# Side-chain swaps in a nanobody against a Planctomycetota protein

The target is a protein, or possibly one domain of a protein, from the bacterial phylum Planctomycetota, annotated as having a predicted signal peptide.

Target sequence: MRIIRYLWASPYTALGCLVGATALATGGSGKLVDGVWEFHGGAAVRFLNRLPLPNVAAITLGHSVIGRTAQALEDTRSHERVHVRQFERWGFFMGPAYLGCSVVLWLRGRDYYRDNPFEREAYAKQ

The binder is a 124-residue nanobody, numbered sequentially along its chain rather than by an antibody scheme.

Starting sequence: QVQLQESGGGLVQTGGSLRLSCKASGRDFKYYGMAWSRQAPGKQREFVASISSSRGYPYYSGSVKGRFTVSRDNAKETVYLQMNDLKPEDSAVYYCAARFGHYNYEDLDYFDYWGRGTQVTVSS

Computed backbone of the complex, before any changes:
Amino acid sequence: MRIIRYLWASPYTALGCLVGATALATGGSGKLVDGVWEFHGGAAVRFLNRLPLPNVAAITLGHSVIGRTAQALEDTRSHERVHVRQFERWGFFMGPAYLGCSVVLWLRGRDYYRDNPFEREAYAKQ
Amino acid sequence: QVQLQESGGGLVQTGGSLRLSCKASGRDFKYYGMAWSRQAPGKQREFVASISSSRGYPYYSGSVKGRFTVSRDNAKETVYLQMNDLKPEDSAVYYCAARFGHYNYEDLDYFDYWGRGTQVTVSS
Repeated sequence: MRIIRYLWASPYTALGCLVGATALATGGSGKLVDGVWEFHGGAAVRFLNRLPLPNVAAITLGHSVIGRTAQALEDTRSHERVHVRQFERWGFFMGPAYLGCSVVLWLRGRDYYRDNPFEREAYAKQ
Repeated sequence: QVQLQESGGGLVQTGGSLRLSCKASGRDFKYYGMAWSRQAPGKQREFVASISSSRGYPYYSGSVKGRFTVSRDNAKETVYLQMNDLKPEDSAVYYCAARFGHYNYEDLDYFDYWGRGTQVTVSS
């Protein structure tokens, strides 16, 4: 049920498209690739720099992906599409679930990105 | 832990070519982005080239673009730097570096693992 998956993930897709709109307004670009909006450049780079992982190439928000460059979007597309499926499964709860896992890992002295179950799945299935 | 070992350095004349290799020991090599940097005596370490994890998009500094080619062989767990049209200012110790994940590979501050370096000397 494609429509239900889009609606379930829609709060994050809305946030991603808002960031994407700022990218478009500031010299960046966006395009629809296989049902997922991909944005890069402009203000989107400043958004990526403010994340807890400030040097990341791209991030997924629902059915949208924000990347540093067109090349970064292409290089990470398979990886970020696993995250799109995770948003379709977890919907609104994806943010709390991902961040909760990272906080627990960080408190246990482990790598909060590499050992995060969502990232482990993305690397395994990309 | 990833350990990195560079090789292929040496003495070459201006206009010549060298191919550097960096052998990685560890697991999940294909998920690491790899970079080359260099440091000449009395100068700061500078970015030369990098290649992203997995599918391998290359990045180059302006001073080497068009002359150097970075590549990777995930089956051999090795990254290469083909250096063509070498100039005396390319003389330096060349270092290999690695970082797990998908990042901006032009920023050397975010690389966690570094090799011991290999000397490249370009004579006039």

The site on the target combines helical residues (Gln71, Glu74, Asp75, Thr76, His79 and Tyr123) with loop residues, including the stretch from Leu53 to Ala57, Tyr113, Arg114 and Gln126. At the start, the binder's CDR1 loop meets target Arg114 and Tyr123, and CDR2 lies along the helix carrying Asp75. In CDR3, Phe100 and His102 both rest against target Tyr123, while His102 and Asn104 form backbone hydrogen bonds with target Ala57 and Asn55, respectively.

All structures and binding effects here, however plausible, are computed rather than measured. Each step is compared with the parent sequence, meaning the best design up to that point.

## Step 1: tyrosine 32 to valine, aspartate 107 to tyrosine

These swaps, in CDR1 and CDR3, greatly reduce predicted binding. In the parent sequence, Tyr32 hydrogen-bonds to target Arg114, and Asp107 only grazes target Asn55. The variant cannot be placed reliably on the target, so its contacts are unknown. Valine cannot make tyrosine's side-chain hydrogen bond, but the new ring at 107 could equally be responsible. Neither swap is kept.

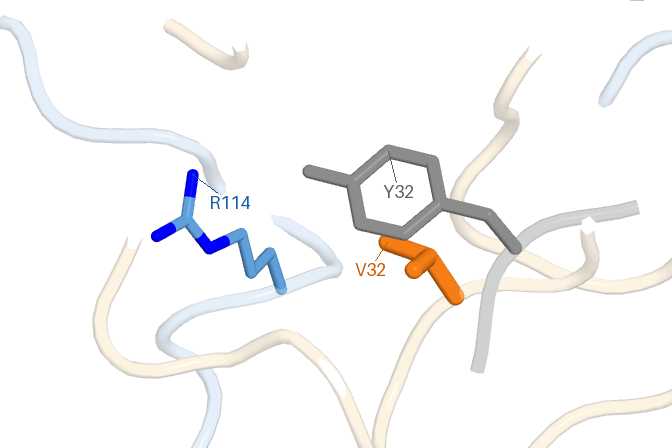
Tyrosine 32 to valine beside target Arg114, with the old side chain gray, the new one orange and target residues blue. Dashes in these pictures mark polar contacts in a single prediction; the discussion ignores those that don't recur across predictions.

## Step 2: tyrosine 31 to glutamate, glycine 101 to leucine

The pair makes a far poorer predicted binder. Tyr31 in CDR1 originally lies against target Tyr123, and Gly101 in CDR3 brushes target Tyr113 and Tyr123. Again, no trustworthy binding position emerges. Trading an aromatic ring for a charge could hurt, as could adding bulk at a glycine, and this step cannot separate the two. Both are dropped.

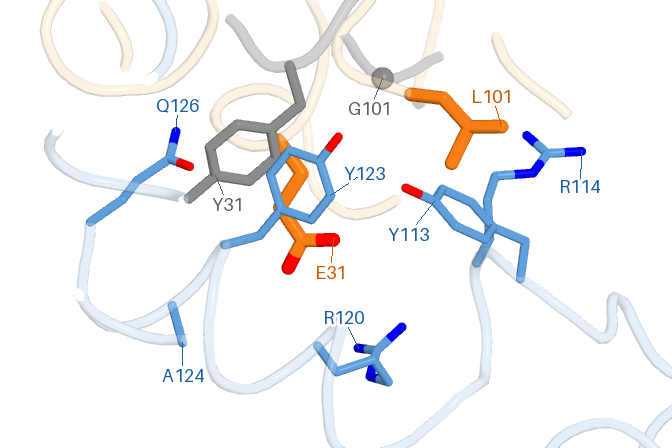
Glycine 101 to leucine and tyrosine 31 to glutamate, with target residues including Tyr113, Arg114 and Tyr123.

## Step 3: serine 53 to phenylalanine

Predicted binding is reduced by this CDR2 swap. Ser53 has no lasting contact with the target, whereas the phenylalanine reaches target Tyr123 and Gln126. However, binder His102 loses its backbone hydrogen bond to target Ala57. That loss may outweigh the added packing, so the serine stays.

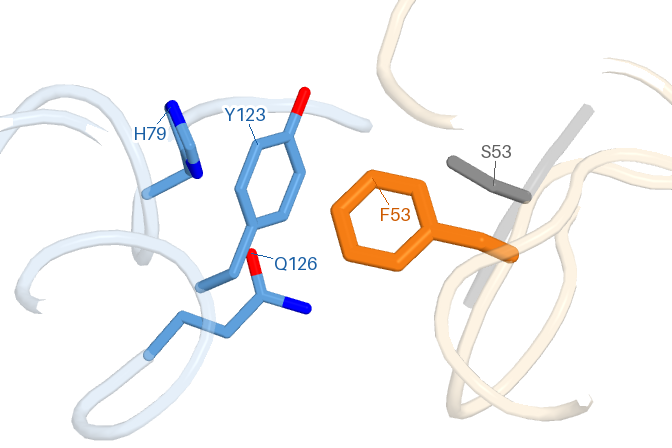
Serine 53 to phenylalanine near target His79, Tyr123 and Gln126.

## Step 4: aspartate 28 to proline, serine 53 to tyrosine

This combination is a poorer predicted binder. The new Tyr53 sits against target Tyr123 and Gln126 and hydrogen-bonds to the latter. Binder His102 also gains a hydrogen bond to target Glu80, and Asn104 settles against target Asn55. In CDR1, though, Pro28 gives up the salt bridge that Asp28 makes with target Arg114.

The lost charge pair, proline's rigid backbone or the ring at 53 could each contribute. New contacts alone do not guarantee a better prediction, and the parent sequence stands.

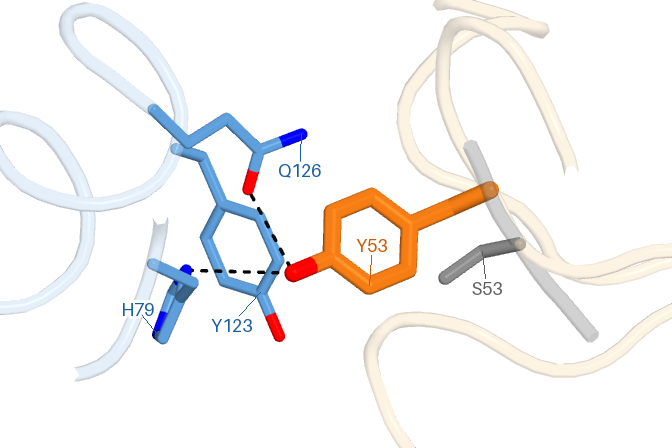
Serine 53 to tyrosine near target His79, Tyr123 and Gln126.

## Step 5: proline 58 to alanine

With this CDR2 swap, predicted binding is essentially unchanged. Pro58 makes no steady target contact, and alanine only skims target Gln71. Binder Ser54 and Arg55 gain hydrogen bonds to the backbone of target Asp75 and Glu74, respectively, while binder Tyr110 loses its contact with target Pro54. These shifts may roughly cancel, and the swap is not adopted here.

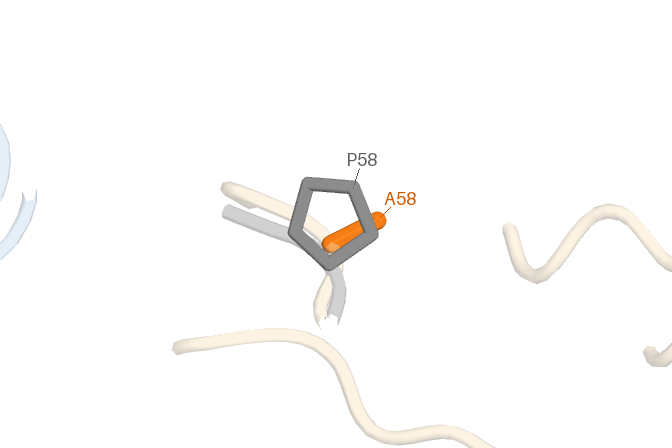
Proline 58 to alanine, with no target residue close enough to be drawn.

## Step 6: proline 58 to alanine, tyrosine 103 to phenylalanine

Together, these swaps improve predicted binding. Position 58 has no steady target contact before or after. In CDR3, Tyr103 rests on target Asn55 and Val56, while its replacement touches them and Ala57 only lightly. Binder Arg99 gains a hydrogen bond to the backbone of target Pro54.

Since Ala58 alone makes little difference, Phe103 is the likelier contributor, although it may need its partner. A ring without a hydroxyl may suit this partly nonpolar loop, but its lighter contacts do not themselves explain the gain. Both swaps enter the parent sequence.

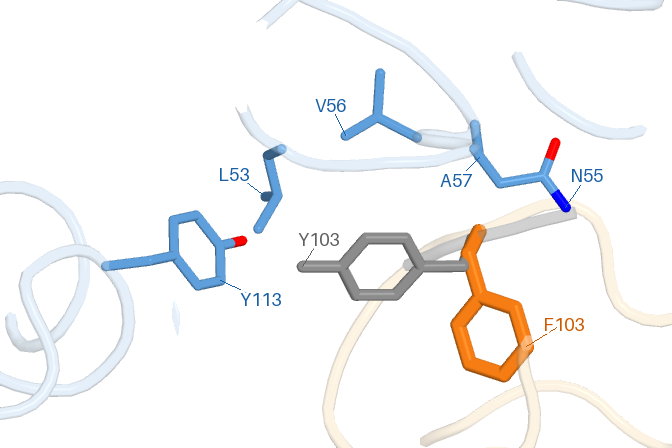
Tyrosine 103 to phenylalanine among target Leu53, Asn55, Val56, Ala57 and Tyr113.

## Step 7: arginine 99 to isoleucine, tyrosine 110 to alanine

The result of these CDR3 swaps is a better predicted binder. Ile99 forfeits the arginine's hydrogen bond to target Pro54. Ala110 keeps the tyrosine's contact with target Asn55 but loses the one with Pro54. The gains appear in CDR2, where Ser54 now nestles against target Asp75 and hydrogen-bonds to its backbone, and the backbone of binder Arg55 bonds to the same aspartate.

Removing bulk may let the nanobody sit more snugly on the helix, though neither swap can be credited alone. Both are carried forward.

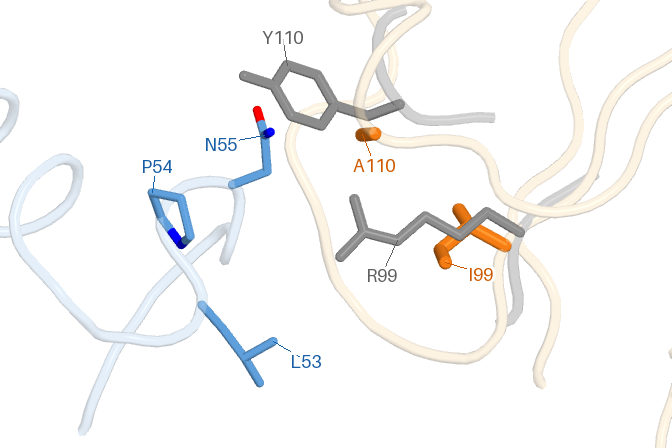
Tyrosine 110 to alanine and arginine 99 to isoleucine beside target Leu53, Pro54 and Asn55.

## Step 8: serine 53 to phenylalanine

In the current parent sequence, this swap improves predicted binding. Where serine has no stable contact, Phe53 lays its ring against target Tyr123. Binder Tyr31 loses a hydrogen bond to that tyrosine's backbone, but His102 keeps its bond to target Ala57, unlike in step 3.

The intervening swaps may allow the aromatic contact without disturbing CDR3. The same swap can evidently have opposite predicted effects in different backgrounds. Phe53 is kept.

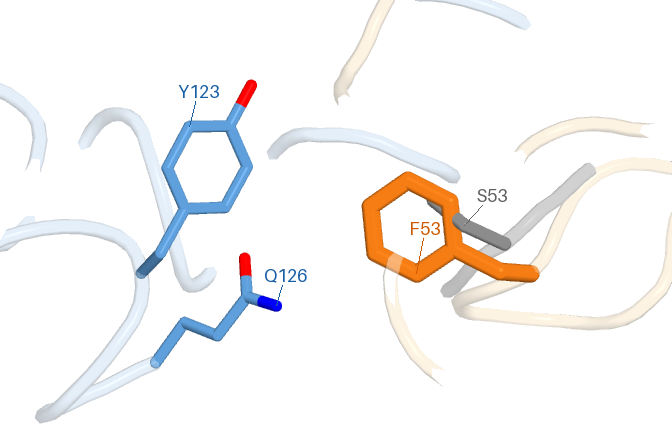
Serine 53 to phenylalanine next to target Tyr123 and Gln126.

## Step 9: glycine 101 to alanine, histidine 102 to tyrosine

Predicted binding is sharply reduced by these neighboring CDR3 swaps. In the parent sequence, Gly101 just brushes target Tyr123. His102 is far more involved: it fits against target Thr76, His79 and Tyr123, and hydrogen-bonds with Ala57, Tyr123 and Gln126.

The variant has no dependable placement. A larger ring might not fit the histidine's niche, or the added methyl at 101 might be enough to disrupt the loop. Both swaps are discarded.

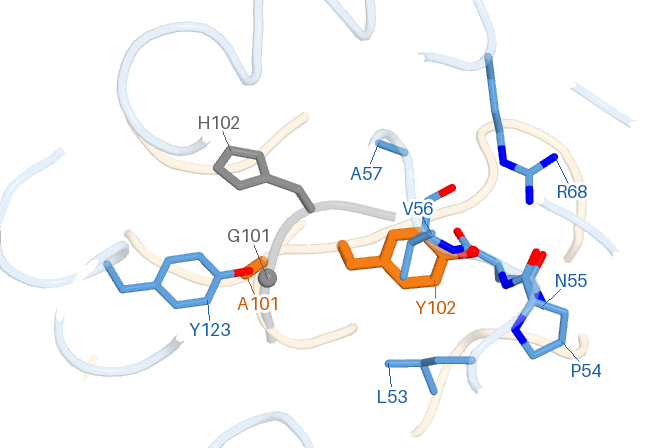
Histidine 102 to tyrosine and glycine 101 to alanine, laid onto the earlier design's pose, with target residues including Val56, Ala57 and Tyr123.

## Step 10: tyrosine 59 to asparagine

This CDR2 swap leaves predicted binding about the same. Tyr59 makes glancing contact with target Gln71, and asparagine hydrogen-bonds to it. If that bond is exposed, it may offer little over bonding with water. The parent sequence retains Tyr59.

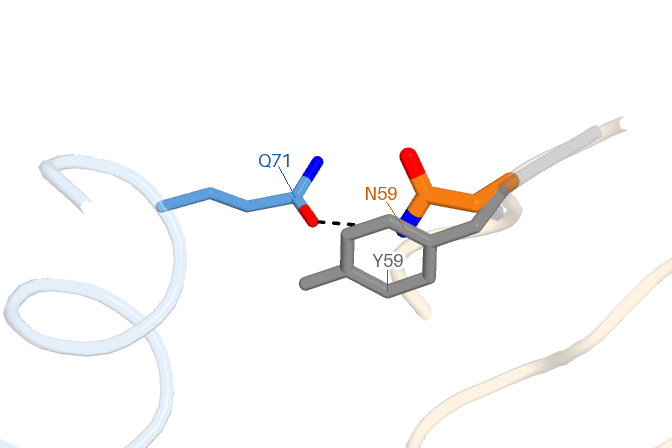
Tyrosine 59 to asparagine beside target Gln71.

## Step 11: glycine 101 to threonine

Threonine here makes a much poorer predicted binder. The glycine's only contact is a faint one with target Tyr123, yet the variant cannot be positioned with confidence. Because this swap comes alone, it implicates position 101 directly. There may be no room for a side chain, or CDR3 may need a backbone shape that glycine adopts most easily. Gly101 stays.

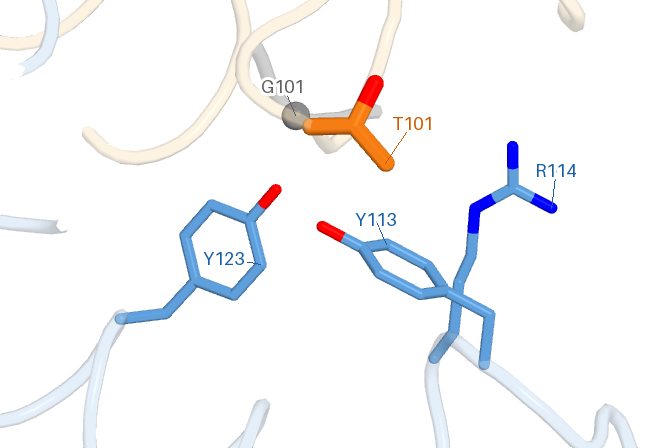
Glycine 101 to threonine near target Tyr113, Arg114 and Tyr123.

## Step 12: glycine 101 to lysine

Predicted binding is greatly reduced with lysine. The light touch on target Tyr123 again gives way to an unreliable placement. Long, charged lysine fares like short, branched threonine, and the variants containing leucine and alanine agree. This suggests that the trouble is having any side chain here, and the glycine is retained.

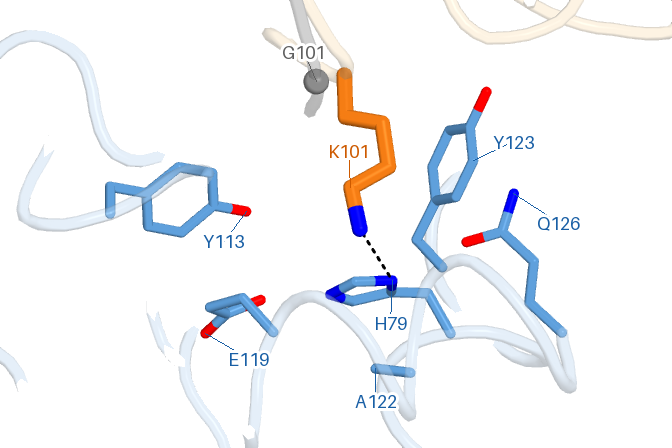
Glycine 101 to lysine, with target residues including His79, Tyr113, Glu119 and Tyr123.

## Step 13: arginine 55 to asparagine

This CDR2 swap yields a poorer predicted binder. Arg55 stretches along target Glu74 and Asp75, forming a salt bridge with the first and a backbone hydrogen bond with the second. Asparagine offers only a hydrogen bond to Asp75. Its neighbors suffer too: binder Ser54 loses its packing against Asp75, and Tyr57 loses both packing and a hydrogen bond with Glu74. A short, neutral side chain seems ill suited to this acidic patch, so Arg55 remains.

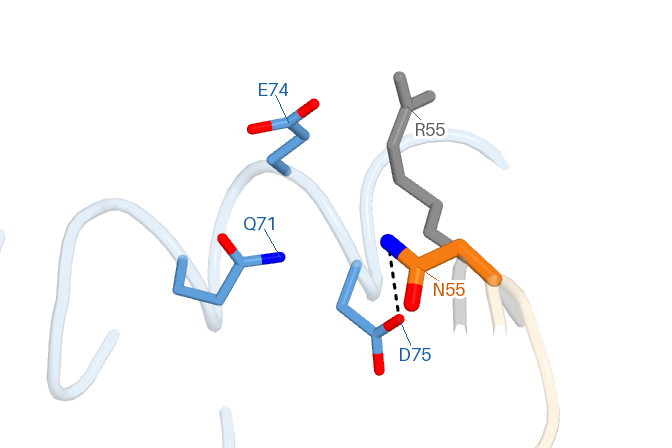
Arginine 55 to asparagine near target Gln71, Glu74 and Asp75.

## Step 14: arginine 55 to lysine

With lysine, predicted binding is roughly unchanged. It preserves the arginine's packing along target Glu74 and Asp75 and the backbone hydrogen bond, but not the salt bridge. Taken with step 13, this suggests that length, perhaps with positive charge, matters more than that particular ion pair. The parent sequence keeps arginine.

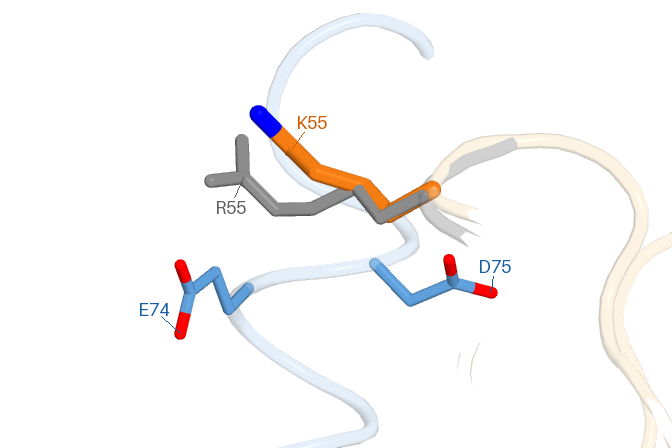
Arginine 55 to lysine beside target Glu74 and Asp75.

## Step 15: aspartate 28 to glycine, aspartate 109 to serine

The two swaps leave predicted binding much as it was. Gly28 abandons the salt bridge with target Arg114, while in CDR3 Ser109 turns the aspartate's marginal contact with target Asn55 into a hydrogen bond. The effects may offset each other, or both may be small. The salt bridge therefore looks dispensable in this combination, but neither swap is carried forward.

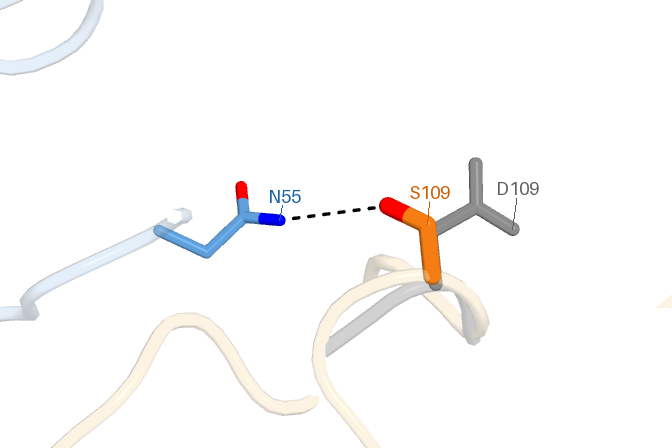
Aspartate 109 to serine beside target Asn55.

## The best design

The design from step 8 is the best overall, and a far better predicted binder than the start, with a confidently modelled interface. It carries serine 53 to phenylalanine, proline 58 to alanine, arginine 99 to isoleucine, tyrosine 103 to phenylalanine and tyrosine 110 to alanine.

Final sequence: QVQLQESGGGLVQTGGSLRLSCKASGRDFKYYGMAWSRQAPGKQREFVASISFSRGYAYYSGSVKGRFTVSRDNAKETVYLQMNDLKPEDSAVYYCAAIFGHFNYEDLDAFDYWGRGTQVTVSS

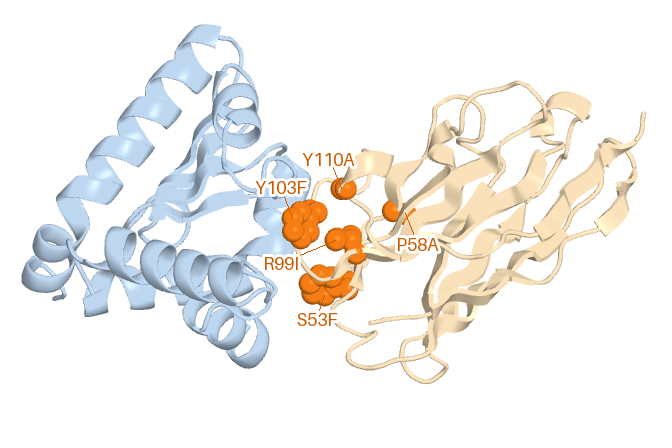
The whole final complex, with the target pale blue, the binder pale orange and the side chains that differ from the start as orange spheres.

## What the predictions favor against this target

The predictions favor a CDR3 with glycine at 101 between two rings. Binder Phe100 lies against target Arg114 and Tyr123, and His102 sits among target Thr76, His79 and Tyr123. Backbone bonds from His102 and Asn104 hold the target's Asn55 to Ala57 loop, and in the final model Phe103 rests against target Leu53, Asn55, Val56 and Tyr113. Isoleucine at 99 and alanine at 110 are favored as a pair.

In CDR2, the target's Glu74 and Asp75 suit a long, positive side chain at binder position 55, supported by hydrogen bonds from Ser52, Ser54 and Tyr57. Phenylalanine at 53 adds packing against target Tyr123, but helps only in the remodelled background. Binder Gln1, Asp28 and Tyr32 offer polar partners to target Arg114, though Asp28 appears replaceable.

The predictions argue most strongly against any side chain at 101, and also against a short, neutral one at 55. Swaps at Tyr31, Tyr32, His102 and Asp107 warrant caution, although each appears only in a pair, so its own cost is unknown.